Biochemist: The target is a bromodomain of human bromodomain-containing protein 2, and the binder is an antibody Fv.

Target sequence: RVTNQLQYLHKVVMKALWKHQFAWPFRQPVDAVKLGLPDYHKIIKQPMDMGTIKRRLENNYYWAASECMQDFNTMFTNCYIYNKPTDDIVLMAQTLEKIFLQKVASM

Starting Fv: VH: EVQLVQSGAEVKKPGASVKVSCKASGYTFTDYSIHWVRQAPGQGLEWIGGILIILDKAFYRRKFQGRVTMTADTSTSTVYMELSSLRSEDTAVYYCARLAFKKPPRSYWGQGTLVTVSS VL: DVQVTQSPSSLSASVGDRVTITCRSSESVKKFRGRPLFSWYLHKPGKAPQLLIYEASKRGSGVPDRFSGSGSGTDFTLTISSLQPEDFATYYCQQGAFSASTFGQGTKVEIK

Co-folded model of the target and the binder:
Amino acid sequence: RVTNQLQYLHKVVMKALWKHQFAWPFRQPVDAVKLGLPDYHKIIKQPMDMGTIKRRLENNYYWAASECMQDFNTMFTNCYIYNKPTDDIVLMAQTLEKIFLQKVASM
Amino acid sequence: EVQLVQSGAEVKKPGASVKVSCKASGYTFTDYSIHWVRQAPGQGLEWIGGILIILDKAFYRRKFQGRVTMTADTSTSTVYMELSSLRSEDTAVYYCARLAFKKPPRSYWGQGTLVTVSS
Amino acid sequence: DVQVTQSPSSLSASVGDRVTITCRSSESVKKFRGRPLFSWYLHKPGKAPQLLIYEASKRGSGVPDRFSGSGSGTDFTLTISSLQPEDFATYYCQQGAFSASTFGQGTKVEIK
């Protein structure tokens, strides 16, 4: 379904996050084998990434903006759960999440 | 296009503080971190710290903890580094930089600010 | 803090020589998605430092292919395959990212 809020999440929020210099670790699913993370899928039960969210937005998968916002929240939370608070990947996720929250607040 | 322009040279007495500015242009200021690096006479480059501007979060090398503060003003696209309790060994050229940590094609550096600490 | 030791501190070489500079980190250099957070810079007096190598082995924008980087873990190498007159400079390695970073002490390359 397409709503004004889902269009905003696609054309404003995802557009800003996708092009950000810190976005590249989040543009595709975590490949646990390639990255040498044998415990990743034991710890993270609901993997999520911006590539998946972007495809869902493009294919009108979402019924409501809250579903899309939950996918973003899952992606950020997975990063915070799996990694140490001092890891640079967490700082990158926090940066992207702040942009996300700022853009959503204007929705 | 990307430019980092720093404030001018400073002469300070021991025990004083110095605040160096770094004005950024040509890119989205809040999308990148800014780092401070100094070079004392006859010495190599020394990383002082950096700031993640959108998070307003600074990180400092241990030896500078307690003497350095890094701040950003997003309305003027300017980063500040303040170094207090100055000593003669703090005499150096101070650079601000957008350093390459992953996939930038180049780093961008300010022109440097000479800080001289003398009695 | 991570310590990084560069070797040699200085060297003299002729145009056309192969030059090798090494850095050793006190800890294994952190990787980010499998890519080492390790860079090499060129610095000439009165000029800003110039990025040569990032992710241990990738050349920065506009960097000639005579510059190459290699290494992993704690040991990293910069190689200049055929030294040119404009390569007379001081070279620095750097480990780390935005939360913590360390430069090596530098290697001055002088042309005979």

Where does the antibody sit?

Structural biologist: On a largely helical surface, where Phe22, Trp24, Pro25, Ile89, Leu91 and Met92 form a hydrophobic patch. The site also takes in polar His20, Gln21 and Asp88, and a helical stretch from Gln94 to Ile99. All structures here are predicted, and the binding outcomes are computed from their interfaces, not measured.

Target residues have no prefix, while H: and L: mark the antibody's heavy and light chains, each numbered sequentially. Every step is built on and compared with the reference, the best design so far.

Biochemist: What does H:p.Asp31Gln do in CDR-H1?

Structural biologist: It is expected to reduce affinity, so the starting design remains the reference. H:Asp31 rests against His20 and has a backbone hydrogen bond with Gln21. Glutamine is longer and uncharged, but the variant cannot be placed reliably on the target, leaving the structural cause uncertain.

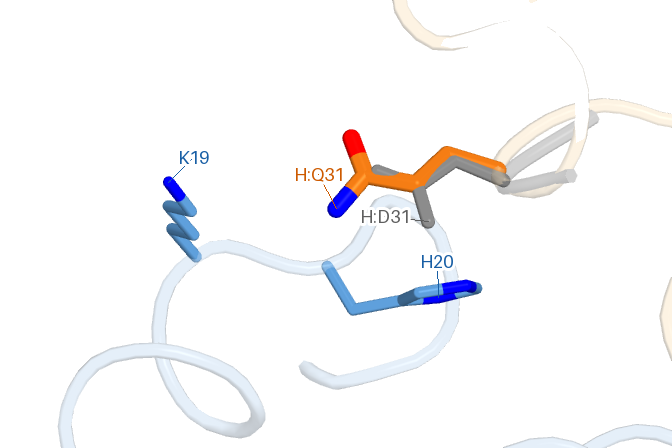
H:p.Asp31Gln, with the old side chain in gray, the new one in orange, and target residues Lys19 and His20 in blue. These views use one predicted model apiece and draw its polar contacts as dashes; the text follows the consensus of the predictions, so the two can differ.

Biochemist: And L:p.Ala97Ser, in CDR-L3?

Structural biologist: This mutation is expected to enhance affinity and enters the reference. Alanine only grazes Asp88, whereas serine forms a hydrogen bond with it. A small hydroxyl probably suits the carboxylate because it supplies a donor with little added bulk.

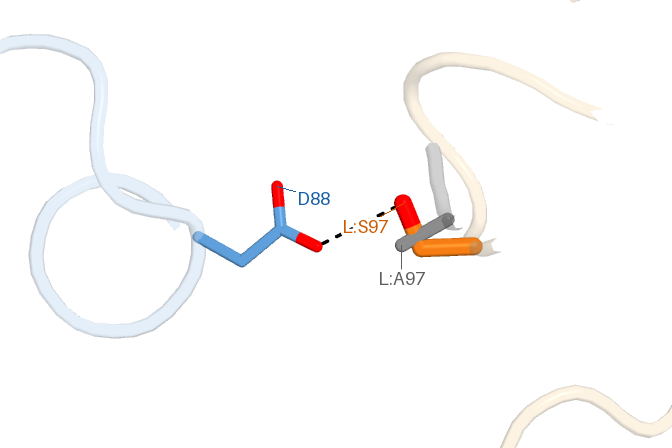
L:p.Ala97Ser beside target Asp88.

Biochemist: What about H:p.Lys102Asn in CDR-H3?

Structural biologist: Predicted affinity is about the same, so lysine stays. Both residues lie against Trp24, suggesting that this contact needs no positive charge. CDR-H1 gains hydrogen bonds to Lys19 and His20, plus a salt bridge from H:Asp31 to Lys19, without net benefit.

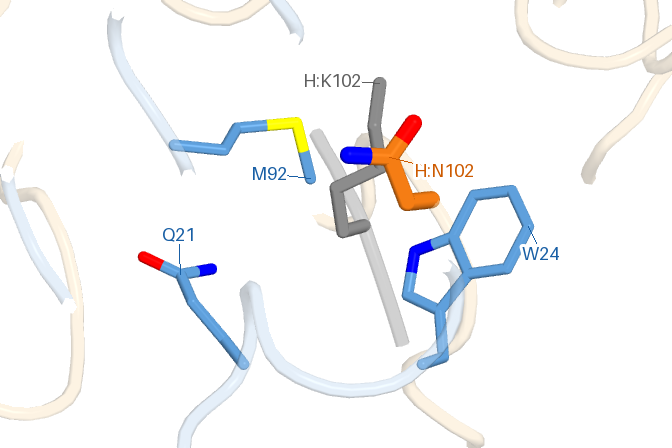
H:p.Lys102Asn with target Gln21, Trp24 and Met92.

Biochemist: How does L:p.Phe32Ile fare together with L:p.Phe98Ser?

Structural biologist: The pair is expected to leave affinity roughly unchanged and is not kept. In CDR-L1, L:Ile32 retains Trp24 and Met92 but trades Pro25 and Ile89 for Asp88. In CDR-L3, L:Ser98 gives up the ring's contacts with Phe22, Asp88, Leu91 and Met92. The contacts don't explain why that loss costs so little.

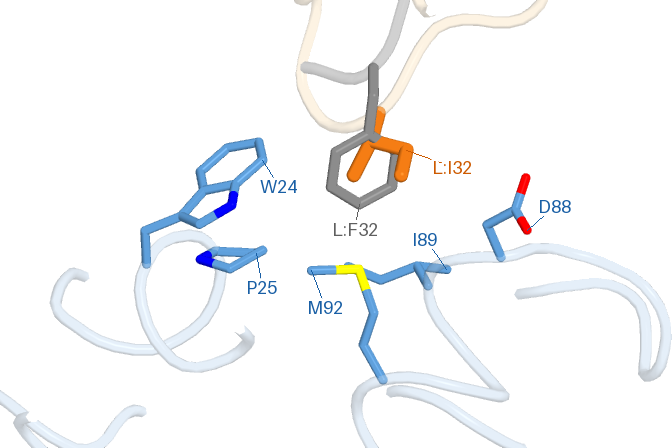
L:p.Phe32Ile among target Trp24, Pro25, Asp88, Ile89 and Met92.

Biochemist: And H:p.Lys102Pro with L:p.Phe32Leu?

Structural biologist: Together they are expected to enhance affinity, and both carry forward. H:Pro102 meets Phe22 and Met92, where lysine meets Trp24, and neighboring H:Lys103 now reaches Gln21. L:Leu32 lets go of Pro25 but holds Trp24, Ile89 and Met92. Compact nonpolar side chains may fit this patch well, though neither mutation can be credited alone.

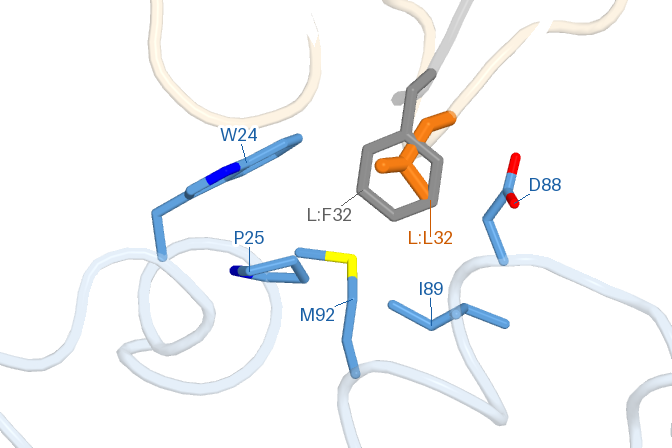
L:p.Phe32Leu among target Trp24, Pro25, Asp88, Ile89 and Met92.

Biochemist: What happens with H:p.Ile54Leu in CDR-H2?

Structural biologist: Enhanced affinity is expected, making this the new reference. In the preceding reference, isoleucine touches Thr95 and has a backbone hydrogen bond with Lys98. Leucine keeps both and also nestles against Lys98 and Ile99. Branching farther from the backbone plausibly lets it follow the helix surface more closely.

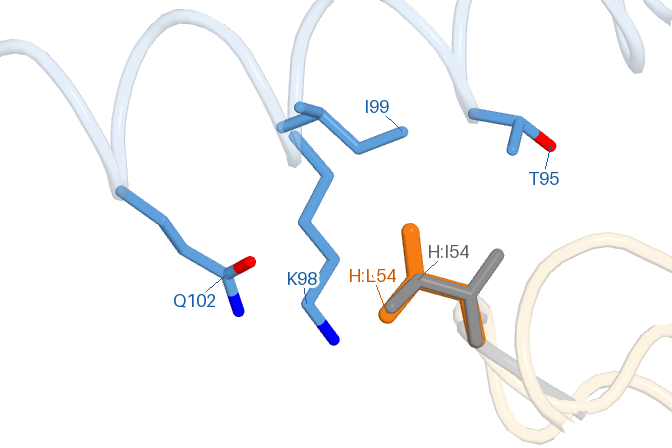
H:p.Ile54Leu with target Thr95, Lys98, Ile99 and Gln102.

Biochemist: What comes of combining H:p.Ser33Pro and L:p.Phe98Leu?

Structural biologist: Little change in affinity is expected, and the reference stands. In CDR-H1, proline brushes Gln21 and Phe22, where serine has no lasting contact. L:Leu98 loses Met92 but keeps Phe22, Leu91 and Asp88, including a backbone hydrogen bond to the aspartate. Elsewhere, the heavy chain gains packing at Lys98 and sheds some at His20, Phe22 and Met92.

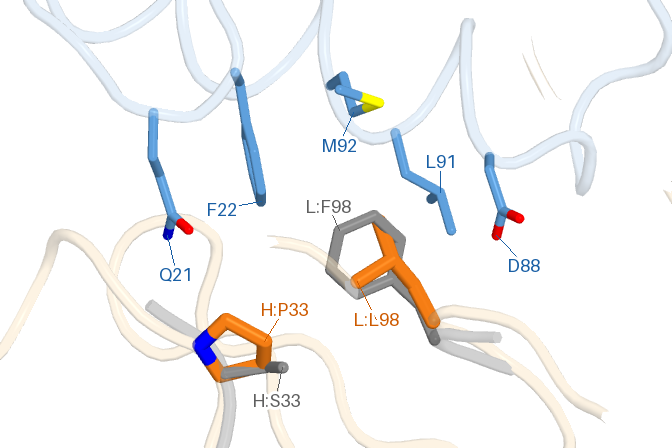
L:p.Phe98Leu and H:p.Ser33Pro with target Gln21, Phe22, Asp88, Leu91 and Met92.

Biochemist: How about H:p.Asp31Ser plus L:p.Ser97Tyr?

Structural biologist: That step is expected to reduce affinity sharply, so both are dropped. H:Ser31 still touches His20 but lacks the aspartate's hydrogen bond to it. L:Tyr97 merely skims Asp88, its hydroxyl presumably held too far out to replace serine's. Losing these polar links is a likely cause, though each mutation's share is unknown.

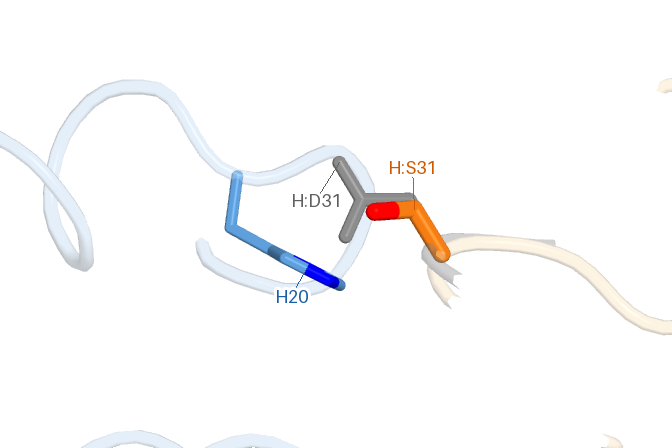
H:p.Asp31Ser beside target His20.

Biochemist: What does H:p.Pro102Thr do?

Structural biologist: Affinity is expected to hold about level, and proline stays. Threonine gives up Phe22 and Met92 for a faint touch on Trp24. H:Lys103 comes close to the like-charged Arg27, while L:Arg33 gains a hydrogen bond to the Pro25 backbone. Such shifts may offset each other, and proline's own contacts appear dispensable.

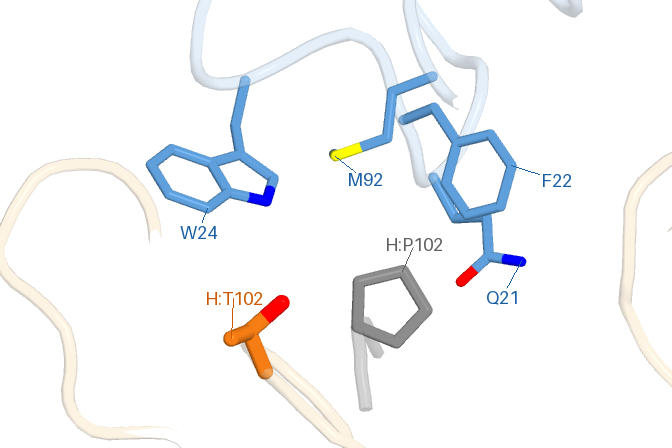
H:p.Pro102Thr with target Gln21, Phe22, Trp24 and Met92.

Biochemist: And L:p.Ser97Ala?

Structural biologist: It is expected to reduce affinity, so serine is retained. Without the hydroxyl, the hydrogen bond to Asp88 becomes a glancing contact, and new bonds elsewhere to Gln21 and Pro25 apparently don't compensate. The predictions thus prefer serine to alanine in two different backgrounds.

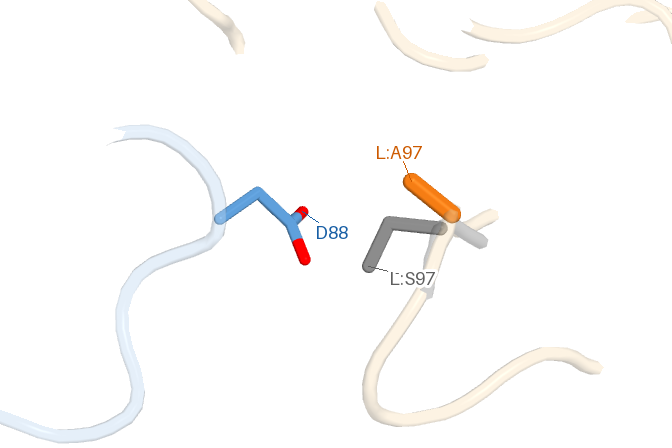
L:p.Ser97Ala beside target Asp88.

Biochemist: What is the effect of L:p.Arg35Ile in CDR-L1?

Structural biologist: Essentially none on predicted affinity, so arginine remains. Either side chain leans on Trp24, which suggests that nonpolar surface serves here regardless of charge. H:Pro102 also shifts from Phe22 and Met92 to Trp24.

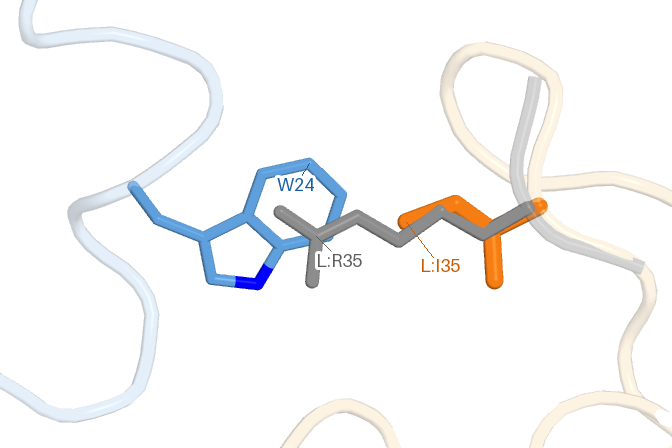
L:p.Arg35Ile beside target Trp24.

Biochemist: What if L:p.Arg35Ile comes with L:p.Phe98Leu?

Structural biologist: Expected affinity is again similar, and neither is adopted. L:Ile35 preserves the Trp24 contact, and L:Leu98 keeps all the phenylalanine's partners except Met92. H:Phe101 moves from Asp88 to Met92, perhaps covering what the smaller leucine vacates.

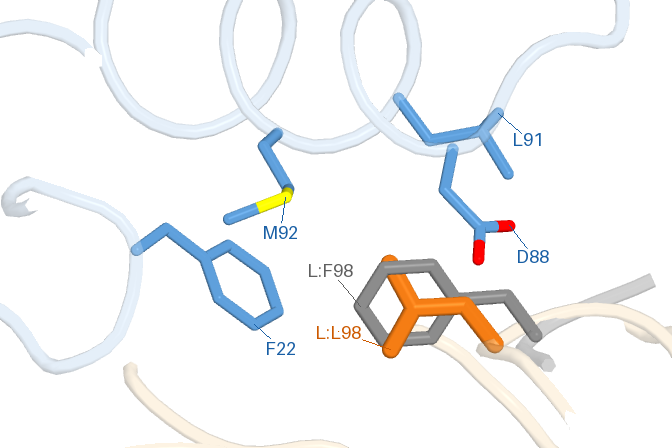
L:p.Phe98Leu with target Phe22, Asp88, Leu91 and Met92.

Biochemist: How do H:p.Lys57His and H:p.Phe101Lys fare?

Structural biologist: They are expected to reduce affinity and are left out. In CDR-H2, histidine loses lysine's light contact with Leu91 and Gln94. In CDR-H3, H:Lys101 lies against Gln21, whereas phenylalanine lies against Asp88. The hydrogen bond from L:Ser97 to Asp88 also disappears, as does H:Pro102's packing, so the cost may be partly indirect and cannot be assigned to either mutation.

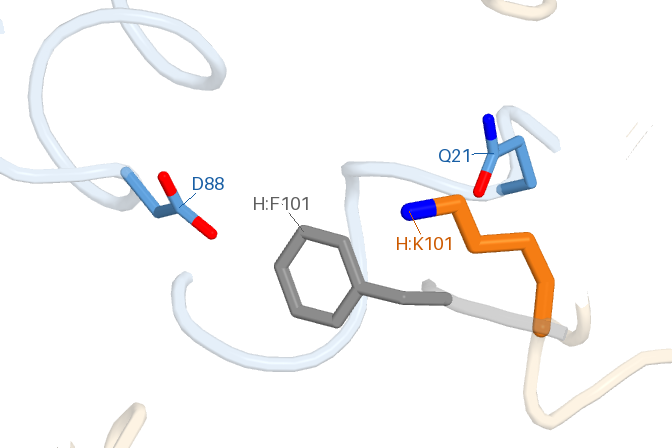
H:p.Phe101Lys with target Gln21 and Asp88.

Biochemist: And H:p.Tyr32Leu with H:p.Leu55Ser?

Structural biologist: A large reduction in affinity is expected, and the reference is unchanged. H:Tyr32 sits against Gln21, which leucine hardly reaches. H:Leu55 covers Gln94 and Thr95, while serine only grazes Thr95 and Lys98, and neighboring H:Leu54 loses its packing against Lys98. Shrinking both side chains probably loosens two separate parts of the interface at once.

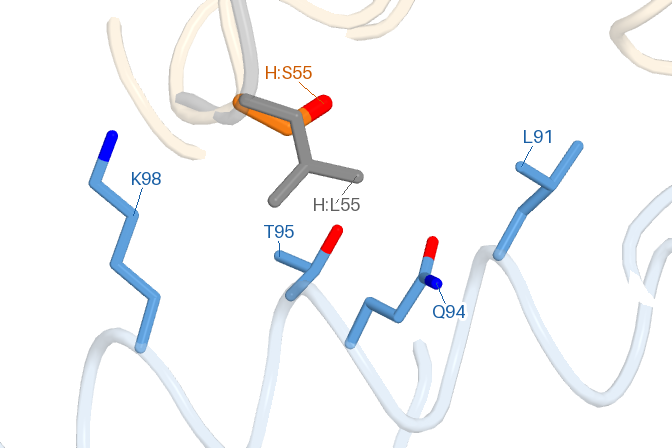
H:p.Leu55Ser with target Leu91, Gln94, Thr95 and Lys98.

Biochemist: What about L:p.Arg33Tyr alongside L:p.Phe98Leu?

Structural biologist: This step is predicted to be neutral for affinity and is not carried forward. In CDR-L1, tyrosine spans Trp24, Pro25, Leu35 and Ile89 just as arginine does, so reach may count for more than charge on this nonpolar surface. L:Leu98 again gives up only Met92.

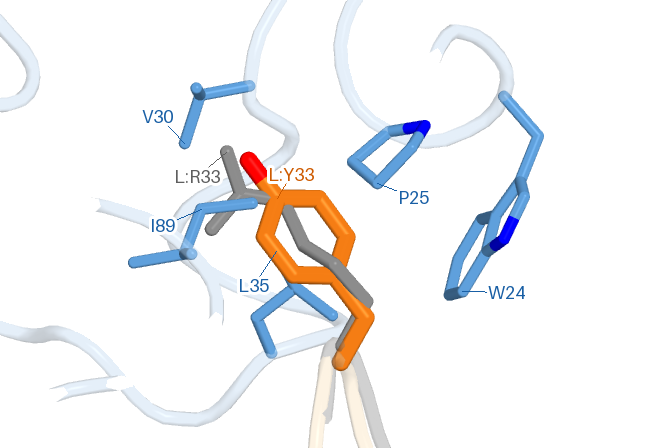
L:p.Arg33Tyr among target Trp24, Pro25, Val30, Leu35 and Ile89.

Biochemist: What does H:p.Phe59Tyr do in CDR-H2?

Structural biologist: The mutation is expected to reduce affinity, so phenylalanine stays. Both rings contact Leu91, so the direct contact doesn't explain it. The added hydroxyl may be poorly accommodated beside a hydrophobic residue. Elsewhere, despite new hydrogen bonds, H:Pro102 loses Met92 and L:Phe98 loses its backbone bond to Asp88.

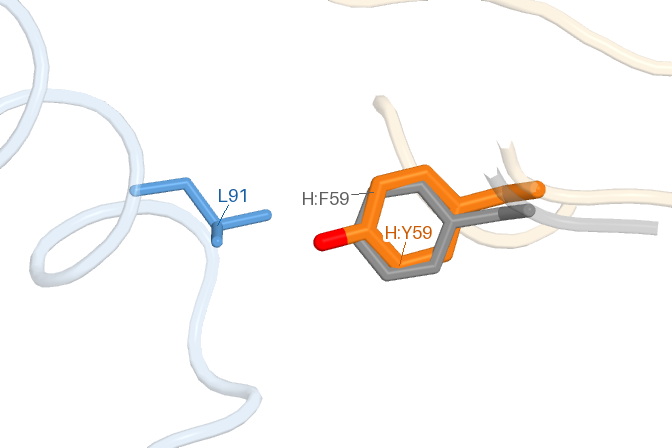
H:p.Phe59Tyr beside target Leu91.

Biochemist: And H:p.Pro104Gln with L:p.Phe98Leu?

Structural biologist: The pair is expected to enhance affinity, and both join the reference. In CDR-H3, proline has no stable target contact, whereas H:Gln104 hydrogen-bonds to Gln21. L:Leu98 keeps Phe22, Asp88 and Leu91 but loses Met92, and H:Phe101 takes over Phe22 and Met92 from H:Pro102. Since the other combinations containing L:Leu98 are neutral, the glutamine's bond is a plausible contributor, but no variant isolates it.

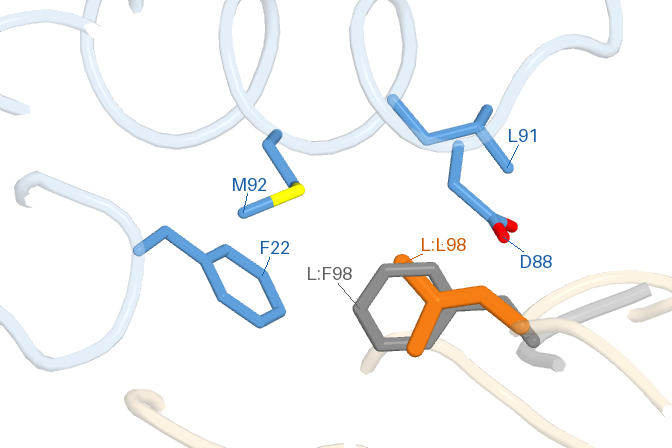
L:p.Phe98Leu among target Phe22, Asp88, Leu91 and Met92.

Biochemist: Which design ranks highest overall?

Structural biologist: This latest reference: VH: EVQLVQSGAEVKKPGASVKVSCKASGYTFTDYSIHWVRQAPGQGLEWIGGILILLDKAFYRRKFQGRVTMTADTSTSTVYMELSSLRSEDTAVYYCARLAFPKQPRSYWGQGTLVTVSS VL: DVQVTQSPSSLSASVGDRVTITCRSSESVKKLRGRPLFSWYLHKPGKAPQLLIYEASKRGSGVPDRFSGSGSGTDFTLTISSLQPEDFATYYCQQGSLSASTFGQGTKVEIK

It carries H:p.Ile54Leu, H:p.Lys102Pro, H:p.Pro104Gln, L:p.Phe32Leu, L:p.Ala97Ser and L:p.Phe98Leu. Together they are expected to enhance affinity greatly over the start, and the interface is predicted with confidence.

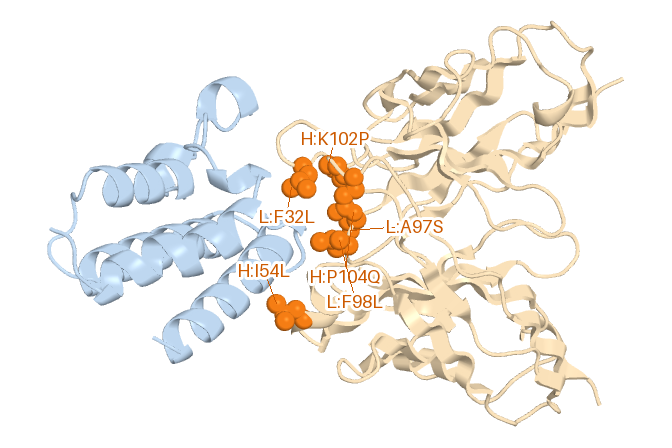
The whole final complex, with the target in pale blue, the binder in pale orange, and side chains that differ from the start as orange spheres.

Biochemist: So what does this target want from a binder?

Structural biologist: The predictions favor broad nonpolar coverage with well-placed polar partners. H:Leu54 and H:Leu55 follow the helix from Gln94 to Ile99. H:Leu52, H:Phe59, H:Phe101 and L:Leu98 between them cover Phe22, Leu91 and Met92, while L:Leu32 and a large side chain at L:33 enclose Trp24. Positions H:102, L:35 and L:98 appear tolerant of substitution.

On the polar side, they favor H:Asp31 at His20, with H:Tyr32 and H:Gln104 at Gln21. They also favor a small hydroxyl at L:97 near Asp88, although that hydrogen bond is not among the final model's main contacts.

They argue against glutamine at H:31, alanine at L:97 and tyrosine at H:59. On the evidence of paired mutations only, they also disfavor H:Ser31 with L:Tyr97, H:His57 with H:Lys101, and shrinking H:Tyr32 and H:Leu55 together.